The target is an immunoglobulin I-set domain-containing protein from Parachela, possibly a single domain of it: MSGMRKSPQITQKMSLHEAGDGSNLSIELRCTSHSEPQIAWLVNSAQVQDGGKYKLVFRKEGGADTYYASLTATGTTKNTSAPTKYEVRLRNDAGESMAWIQSFLG

The starting design is a 78-residue minibinder: SEEEGEESEEEYEMLAKIVDRLLDRFRKIEEEIEDDDEEVMERIMKYVQRFLKFLEKKGYEKLAQKLQTFTVAGARTQ

The site centres on the target strand running from Glu96 to Ser103, with which binder residues 72 to 78 pair through backbone hydrogen bonds. The binder's second helix lies alongside, covering target Trp100, Pro83 and Phe104, forming a salt bridge with target Lys85 and reaching the target loop at Thr80 and Ser81.

All structures here are predicted, and every binding outcome is inferred from them rather than measured. Each candidate is made by editing the template, the best binder so far, and is compared with it.

## Candidate 1

The edits are Glu42Asp and Glu56Ala, both in the second helix. Glu42 has no steady target contact, while Glu56 touches and hydrogen-bonds to target Thr80. The candidate is predicted to outperform the starting design and becomes the template.

Asp42 gains a hydrogen bond to target Gln102, while Ala56 gives up Thr80. The shorter acid may suit the distance to Gln102, but neither edit can be credited separately.

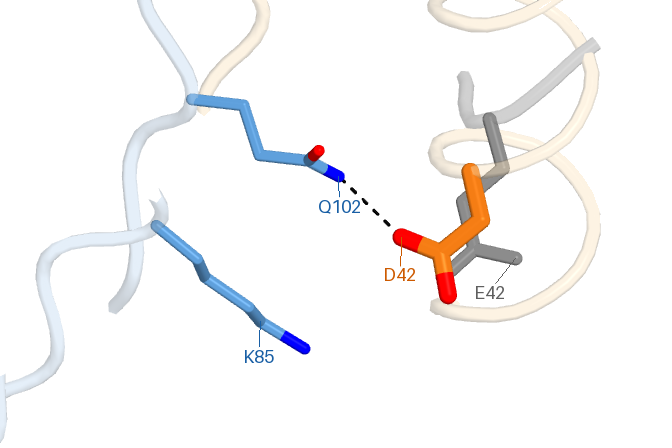
Glu42Asp, with the old side chain in gray, the new one in orange, and target Lys85 and Gln102 in blue. Only one of the repeated predictions is pictured each time, with dashes for its possible hydrogen bonds; only those that persist from model to model count as bonds in the text.

## Candidate 2

Ile29Val shortens a first-helix residue that only grazes target Lys13. Predicted affinity holds about steady, and the template is kept. Val29 has no lasting target contact, suggesting that the original one contributes little.

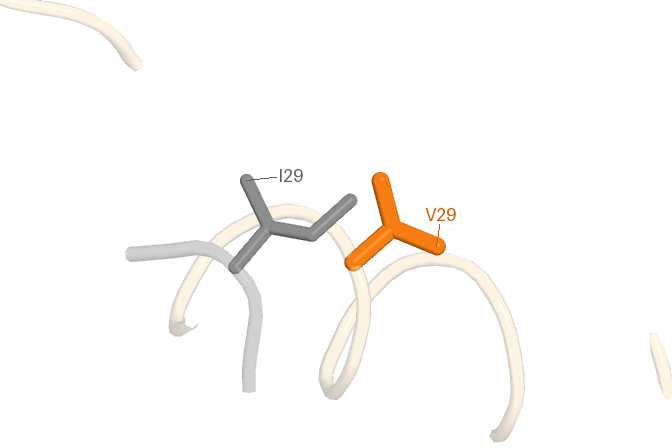
Ile29Val, with no target residue near enough to draw.

## Candidate 3

Ile33Gln places an amide at a loop position that rests on target Thr11. Modelled binding moves neither clearly up nor down, so the edit is not retained. Gln33 lies against target Lys13 and hydrogen-bonds to the backbone of target Met14, while binder Asp36 leaves target Trp100. The gains and losses may cancel.

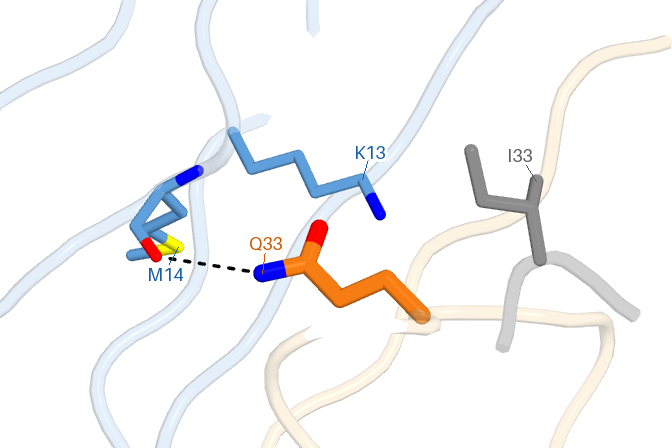
Ile33Gln with target Lys13 and Met14, the old binder overlaid on the new pose.

## Candidate 4

Met45Arg replaces a second-helix residue nestled against target Pro83, Gln102, Ser103 and Phe104. The candidate is predicted to underperform the template by a wide margin and is dropped. No reliable bound arrangement emerges. A likely reason is the cost of stripping water from a charged group beside the nonpolar proline and phenylalanine rings.

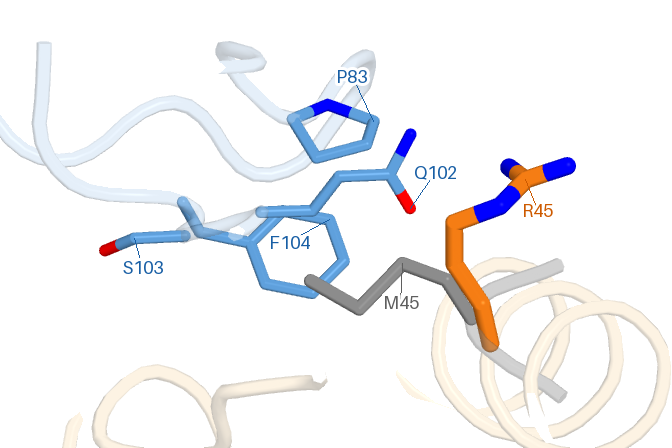
Met45Arg with target Pro83, Gln102, Ser103 and Phe104.

## Candidate 5

Ala73Tyr enlarges a strand residue that touches target Ile101. Predicted affinity falls, and the template keeps alanine. Tyr73 meets target Lys13 and Met14 instead of Ile101. The ring may be too large for the alanine's place beside the paired strands.

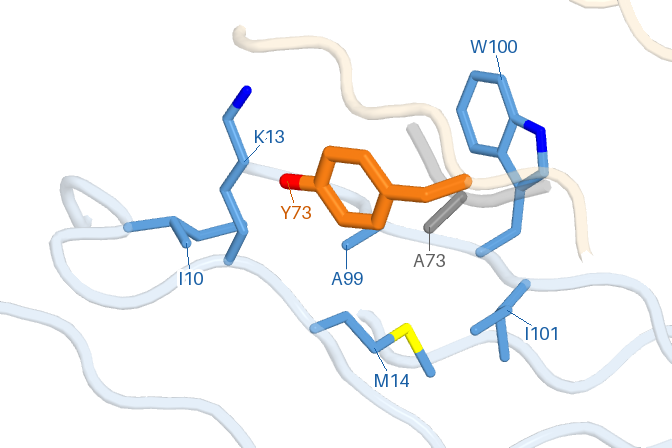
Ala73Tyr among target residues including Lys13, Met14 and Ile101.

## Candidate 6

Glu30Asp shortens a first-helix acid that, in the template, only brushes target Lys13 and Ile101. Per the model, binding is essentially unmoved, and the template stands. Asp30 still brushes Lys13, so side-chain length seems to matter little at this fringe of the interface.

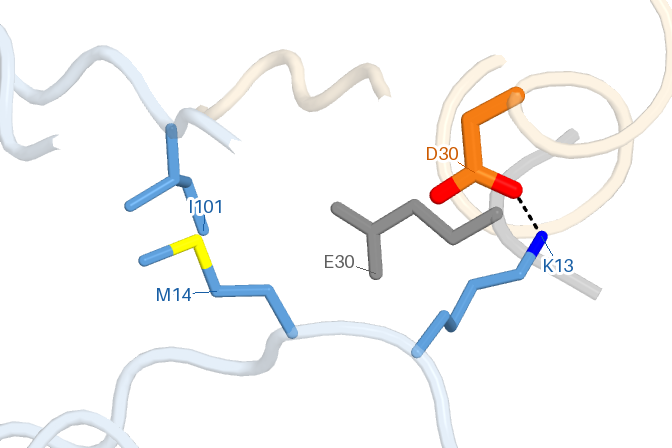
Glu30Asp near target Lys13, Met14 and Ile101.

## Candidate 7

Met45Lys is combined with Arg76Leu. Met45 covers the target patch around Pro83 and Phe104, and Arg76 pairs its backbone with that of target Met98. The candidate's predicted standing is far below the template's, and both edits are discarded.

The binder cannot be placed with confidence. By analogy with Met45Arg, the charge at position 45 is the likelier cause, although Arg76Leu may contribute.

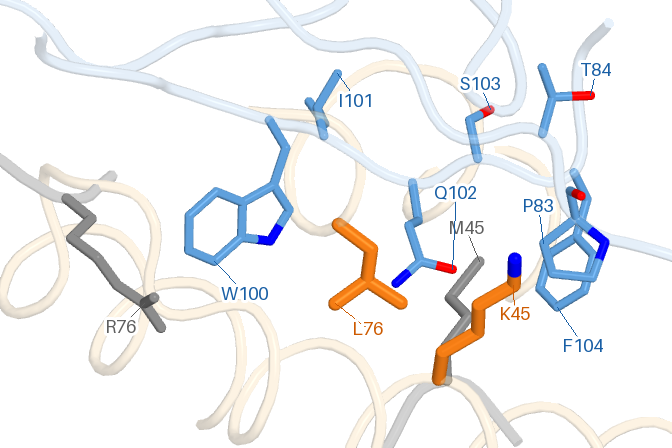
Met45Lys and Arg76Leu overlaid on the template's pose, with target residues including Pro83, Trp100 and Phe104.

## Candidate 8

Glu38Arg and Met41Phe modify the second helix. Glu38 forms the salt bridge with target Lys85 and leans on target Trp100, while Met41 lightly touches target Trp100 and Gln102. Predicted affinity falls steeply, and neither edit is kept.

The bound pose is uncertain. Arginine could repel Lys85, and a rigid phenyl ring could crowd Trp100, but this pairing cannot separate the effects.

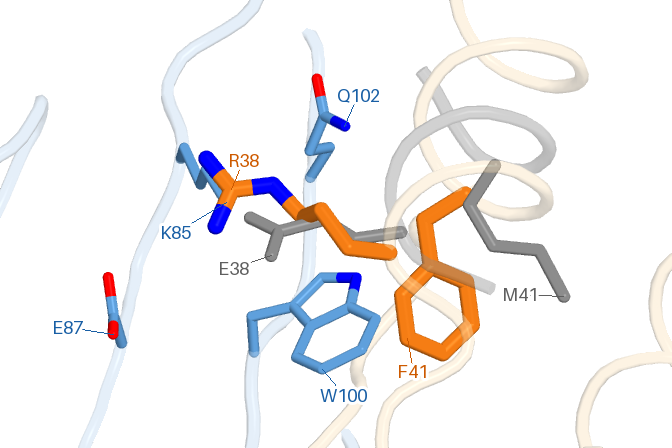
Glu38Arg and Met41Phe overlaid on the template's pose, with target Lys85, Glu87, Trp100 and Gln102.

## Candidate 9

Met45Gln puts a neutral, polar side chain of similar size where methionine meets target Pro83, Gln102, Ser103 and Phe104. Modelled binding moves sharply downward, so methionine stays.

Gln45 retains Pro83 and Gln102 but loses Ser103 and Phe104, and binder Asp42 loses its hydrogen bond to Gln102. Since no charge is introduced, the patch appears to need hydrophobic character as well as reach.

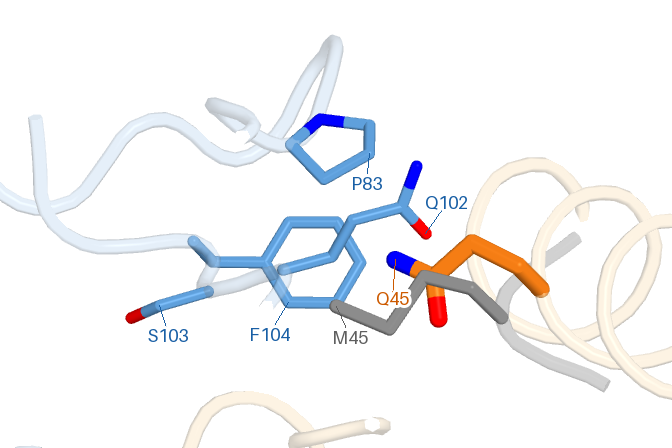
Met45Gln with target Pro83, Gln102, Ser103 and Phe104.

## Candidate 10

Gln78Met changes the binder's terminal residue, whose backbone hydrogen-bonds to that of target Glu96. The candidate roughly matches the template in predicted binding and is not adopted. Met78 keeps the bond and adds packing against Glu96. An exposed contact at a chain end probably offers little.

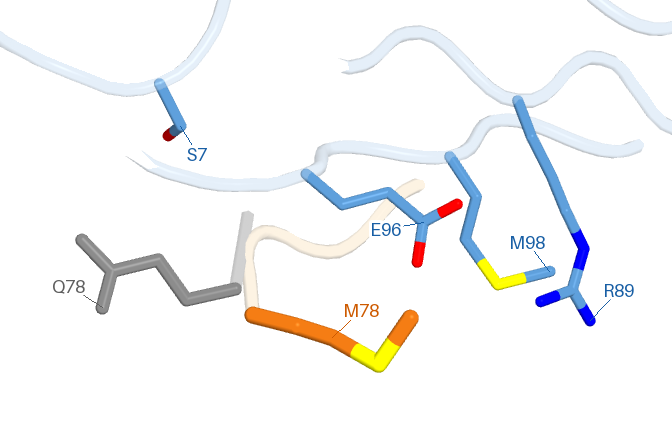
Gln78Met with target Ser7, Arg89, Glu96 and Met98.

## Candidate 11

Leu52His and Arg76Gly alter helix and strand together. Leu52 rests against target Thr80 and Phe104, and Arg76 shares a backbone hydrogen bond with target Met98. Predicted affinity declines, leaving the template unchanged.

His52 hydrogen-bonds to Thr80 but loses Phe104. Gly76 keeps the backbone bond, though binder Thr77 loses its hydrogen bond to target Ser97. Poorer cover of Phe104, a more flexible strand, or both could be responsible.

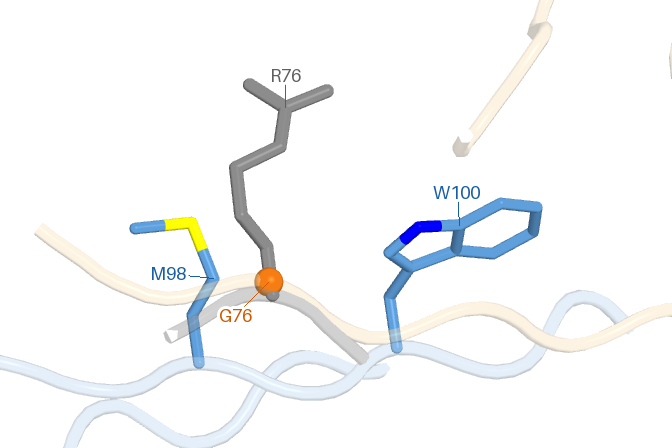
Arg76Gly with target Met98 and Trp100.

## Candidate 12

Thr71Leu changes the loop residue just before the binder's strand, which sits against target Ile101 and Ser103. Computed binding drops far below the template's, and the edit is rejected. With no trustworthy pose, the cause is uncertain. Leucine may be too bulky here, or threonine may help shape the entry into the strand.

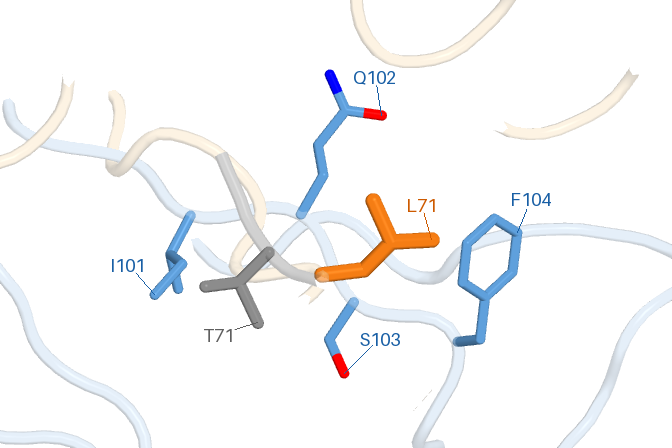
Thr71Leu overlaid on the template's pose, with target Ile101, Gln102, Ser103 and Phe104.

## Candidate 13

Met45Glu brings an acid to the position that covers target Pro83 and Phe104. The candidate is predicted to trail the template by a long way and is set aside.

The binder adopts a different pose, in which Glu45 touches target Trp100 and forms a salt bridge with target Lys85. That pairing apparently cannot make up for the lost nonpolar contacts.

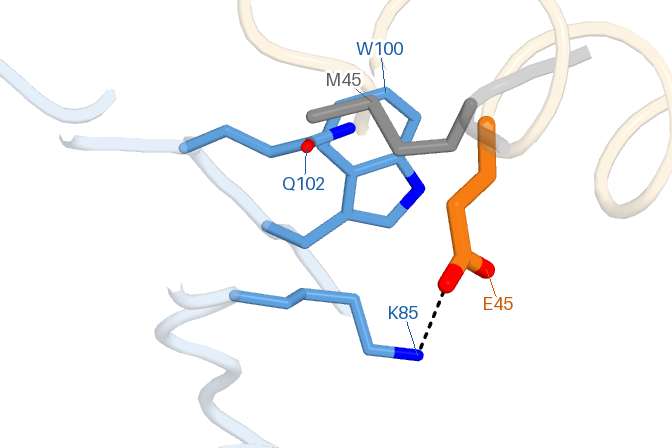
Met45Glu with target Lys85, Trp100 and Gln102, the old binder overlaid on the new pose.

## Candidate 14

Met45Tyr comes with Gly74Asp. Met45 occupies the same target patch, and Gly74 pairs with the backbone of target Trp100. Predicted affinity stays about level, and the template is retained.

The pose nevertheless changes. Tyr45 lies against target Lys85, Trp100 and Gln102, and Asp74 pairs with target Met98, suggesting a shifted strand register. The tie may reflect an alternative fit, so it does not show that either edit suits the original pose.

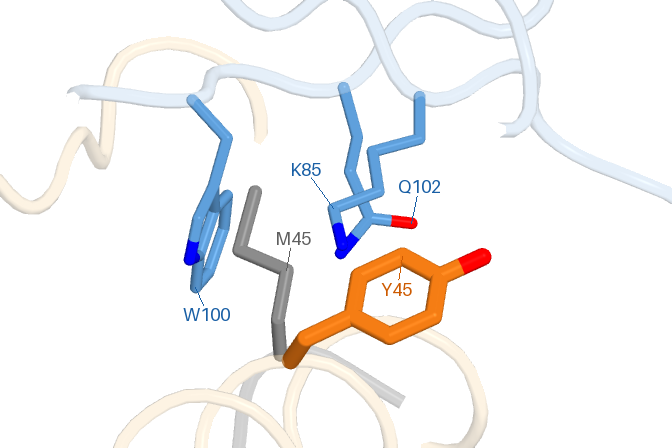
Met45Tyr with target Lys85, Trp100 and Gln102, the old binder overlaid on the new pose.

## Candidate 15

The edits are Thr69Asn and Val72Asn. Thr69, in the third helix, scarcely reaches target Glu18, while Val72 pairs with the backbone of target Gln102. Per the model, binding moves far downward, and neither edit is carried forward.

No dependable pose is found. Asparagine favors strands much less than valine does, so Val72Asn may disturb the pairing, but its effect is not isolated.

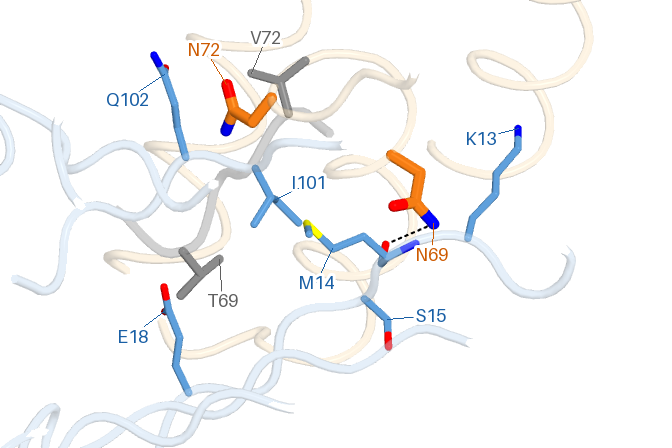
Val72Asn and Thr69Asn among target residues including Glu18, Ile101 and Gln102.

## Candidate 16

Ile29Leu moves the branch point of a side chain in faint contact with target Lys13. The candidate is predicted to be on a par with the template, which stays. Like valine, leucine makes no steady contact here, again suggesting a peripheral position.

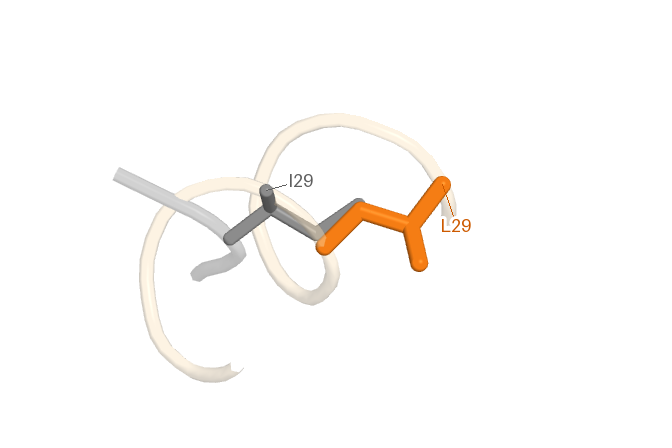
Ile29Leu, with no target residue near enough to draw.

## Candidate 17

Glu38Ser removes the acid that pairs with target Lys85 and touches target Trp100. Predicted affinity falls, so glutamate is kept. Ser38 still meets Trp100 but loses Lys85 entirely. This single edit supports the inference that the long, acidic side chain helps by reaching the lysine.

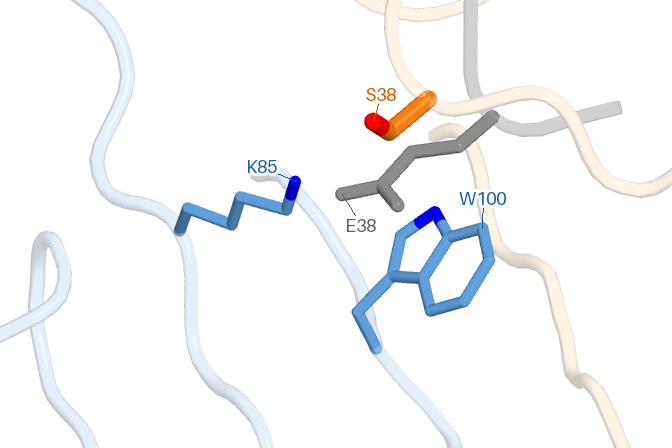
Glu38Ser with target Lys85 and Trp100.

## Candidate 18

Val48Ala is paired with Arg76Gln. Val48, in the second helix, contacts target Phe104, and Arg76 bonds through its backbone to target Met98. Modelled binding moves downward, and the template is unchanged.

Both contacts survive, and Gln76 also touches target Trp100, so the contacts do not readily explain the result. Alanine may cover Phe104 less fully, but either edit could be responsible.

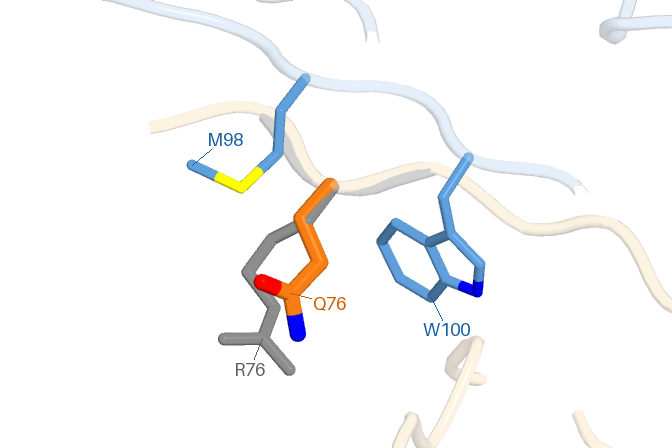
Arg76Gln with target Met98 and Trp100.

## Candidate 19

Ala75Gln lengthens a strand residue that rests on target Ala99. The candidate is predicted to outperform the template and replaces it.

Gln75 keeps Ala99 and also reaches target Ile10, although binder Asp36 loses contact with target Trp100. The longer side chain probably helps by extending the interface to another target strand.

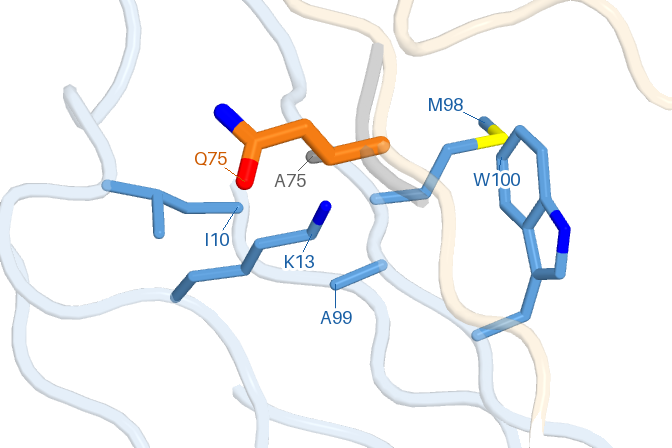
Ala75Gln with target Ile10, Lys13, Met98, Ala99 and Trp100.

## The resulting design

The best design carries Glu42Asp, Glu56Ala and Ala75Gln. Its interface is modelled with confidence, and its predicted binding is far better than that of the starting design.

Its sequence is: SEEEGEESEEEYEMLAKIVDRLLDRFRKIEEEIEDDDEEVMDRIMKYVQRFLKFLAKKGYEKLAQKLQTFTVAGQRTQ

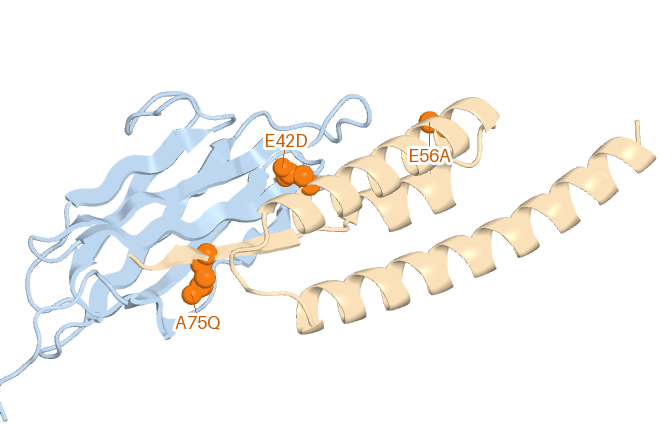
The whole final complex, with the target in pale blue, the binder in pale orange and the side chains that differ from the start as orange spheres.

## What this target wants

The predictions favor a binder strand paired with the target backbone from Glu96 to Gln102, through binder positions 72, 74, 76 and 78. Along this stretch they prefer threonine to leucine at 71, alanine to tyrosine at 73, and a glutamine at 75 that is long enough to reach target Ile10. A strand-forming residue such as valine at 72 also seems preferred, on the evidence of a paired edit.

On the binder's second helix, they favor hydrophobic methionine at 45 against target Pro83 and Phe104, and glutamate at 38 opposite target Lys85. Paired edits give more tentative support to nonpolar Val48 and Leu52 around target Phe104, and to Asp42, which bonds to target Gln102, together with Ala56.

The clearest things to avoid are a charge or a polar amide at binder position 45, leucine at 71, and loss of the acid at 38. The edits tried at binder positions 29, 30, 33 and 78 make little predicted difference, even where they add contacts.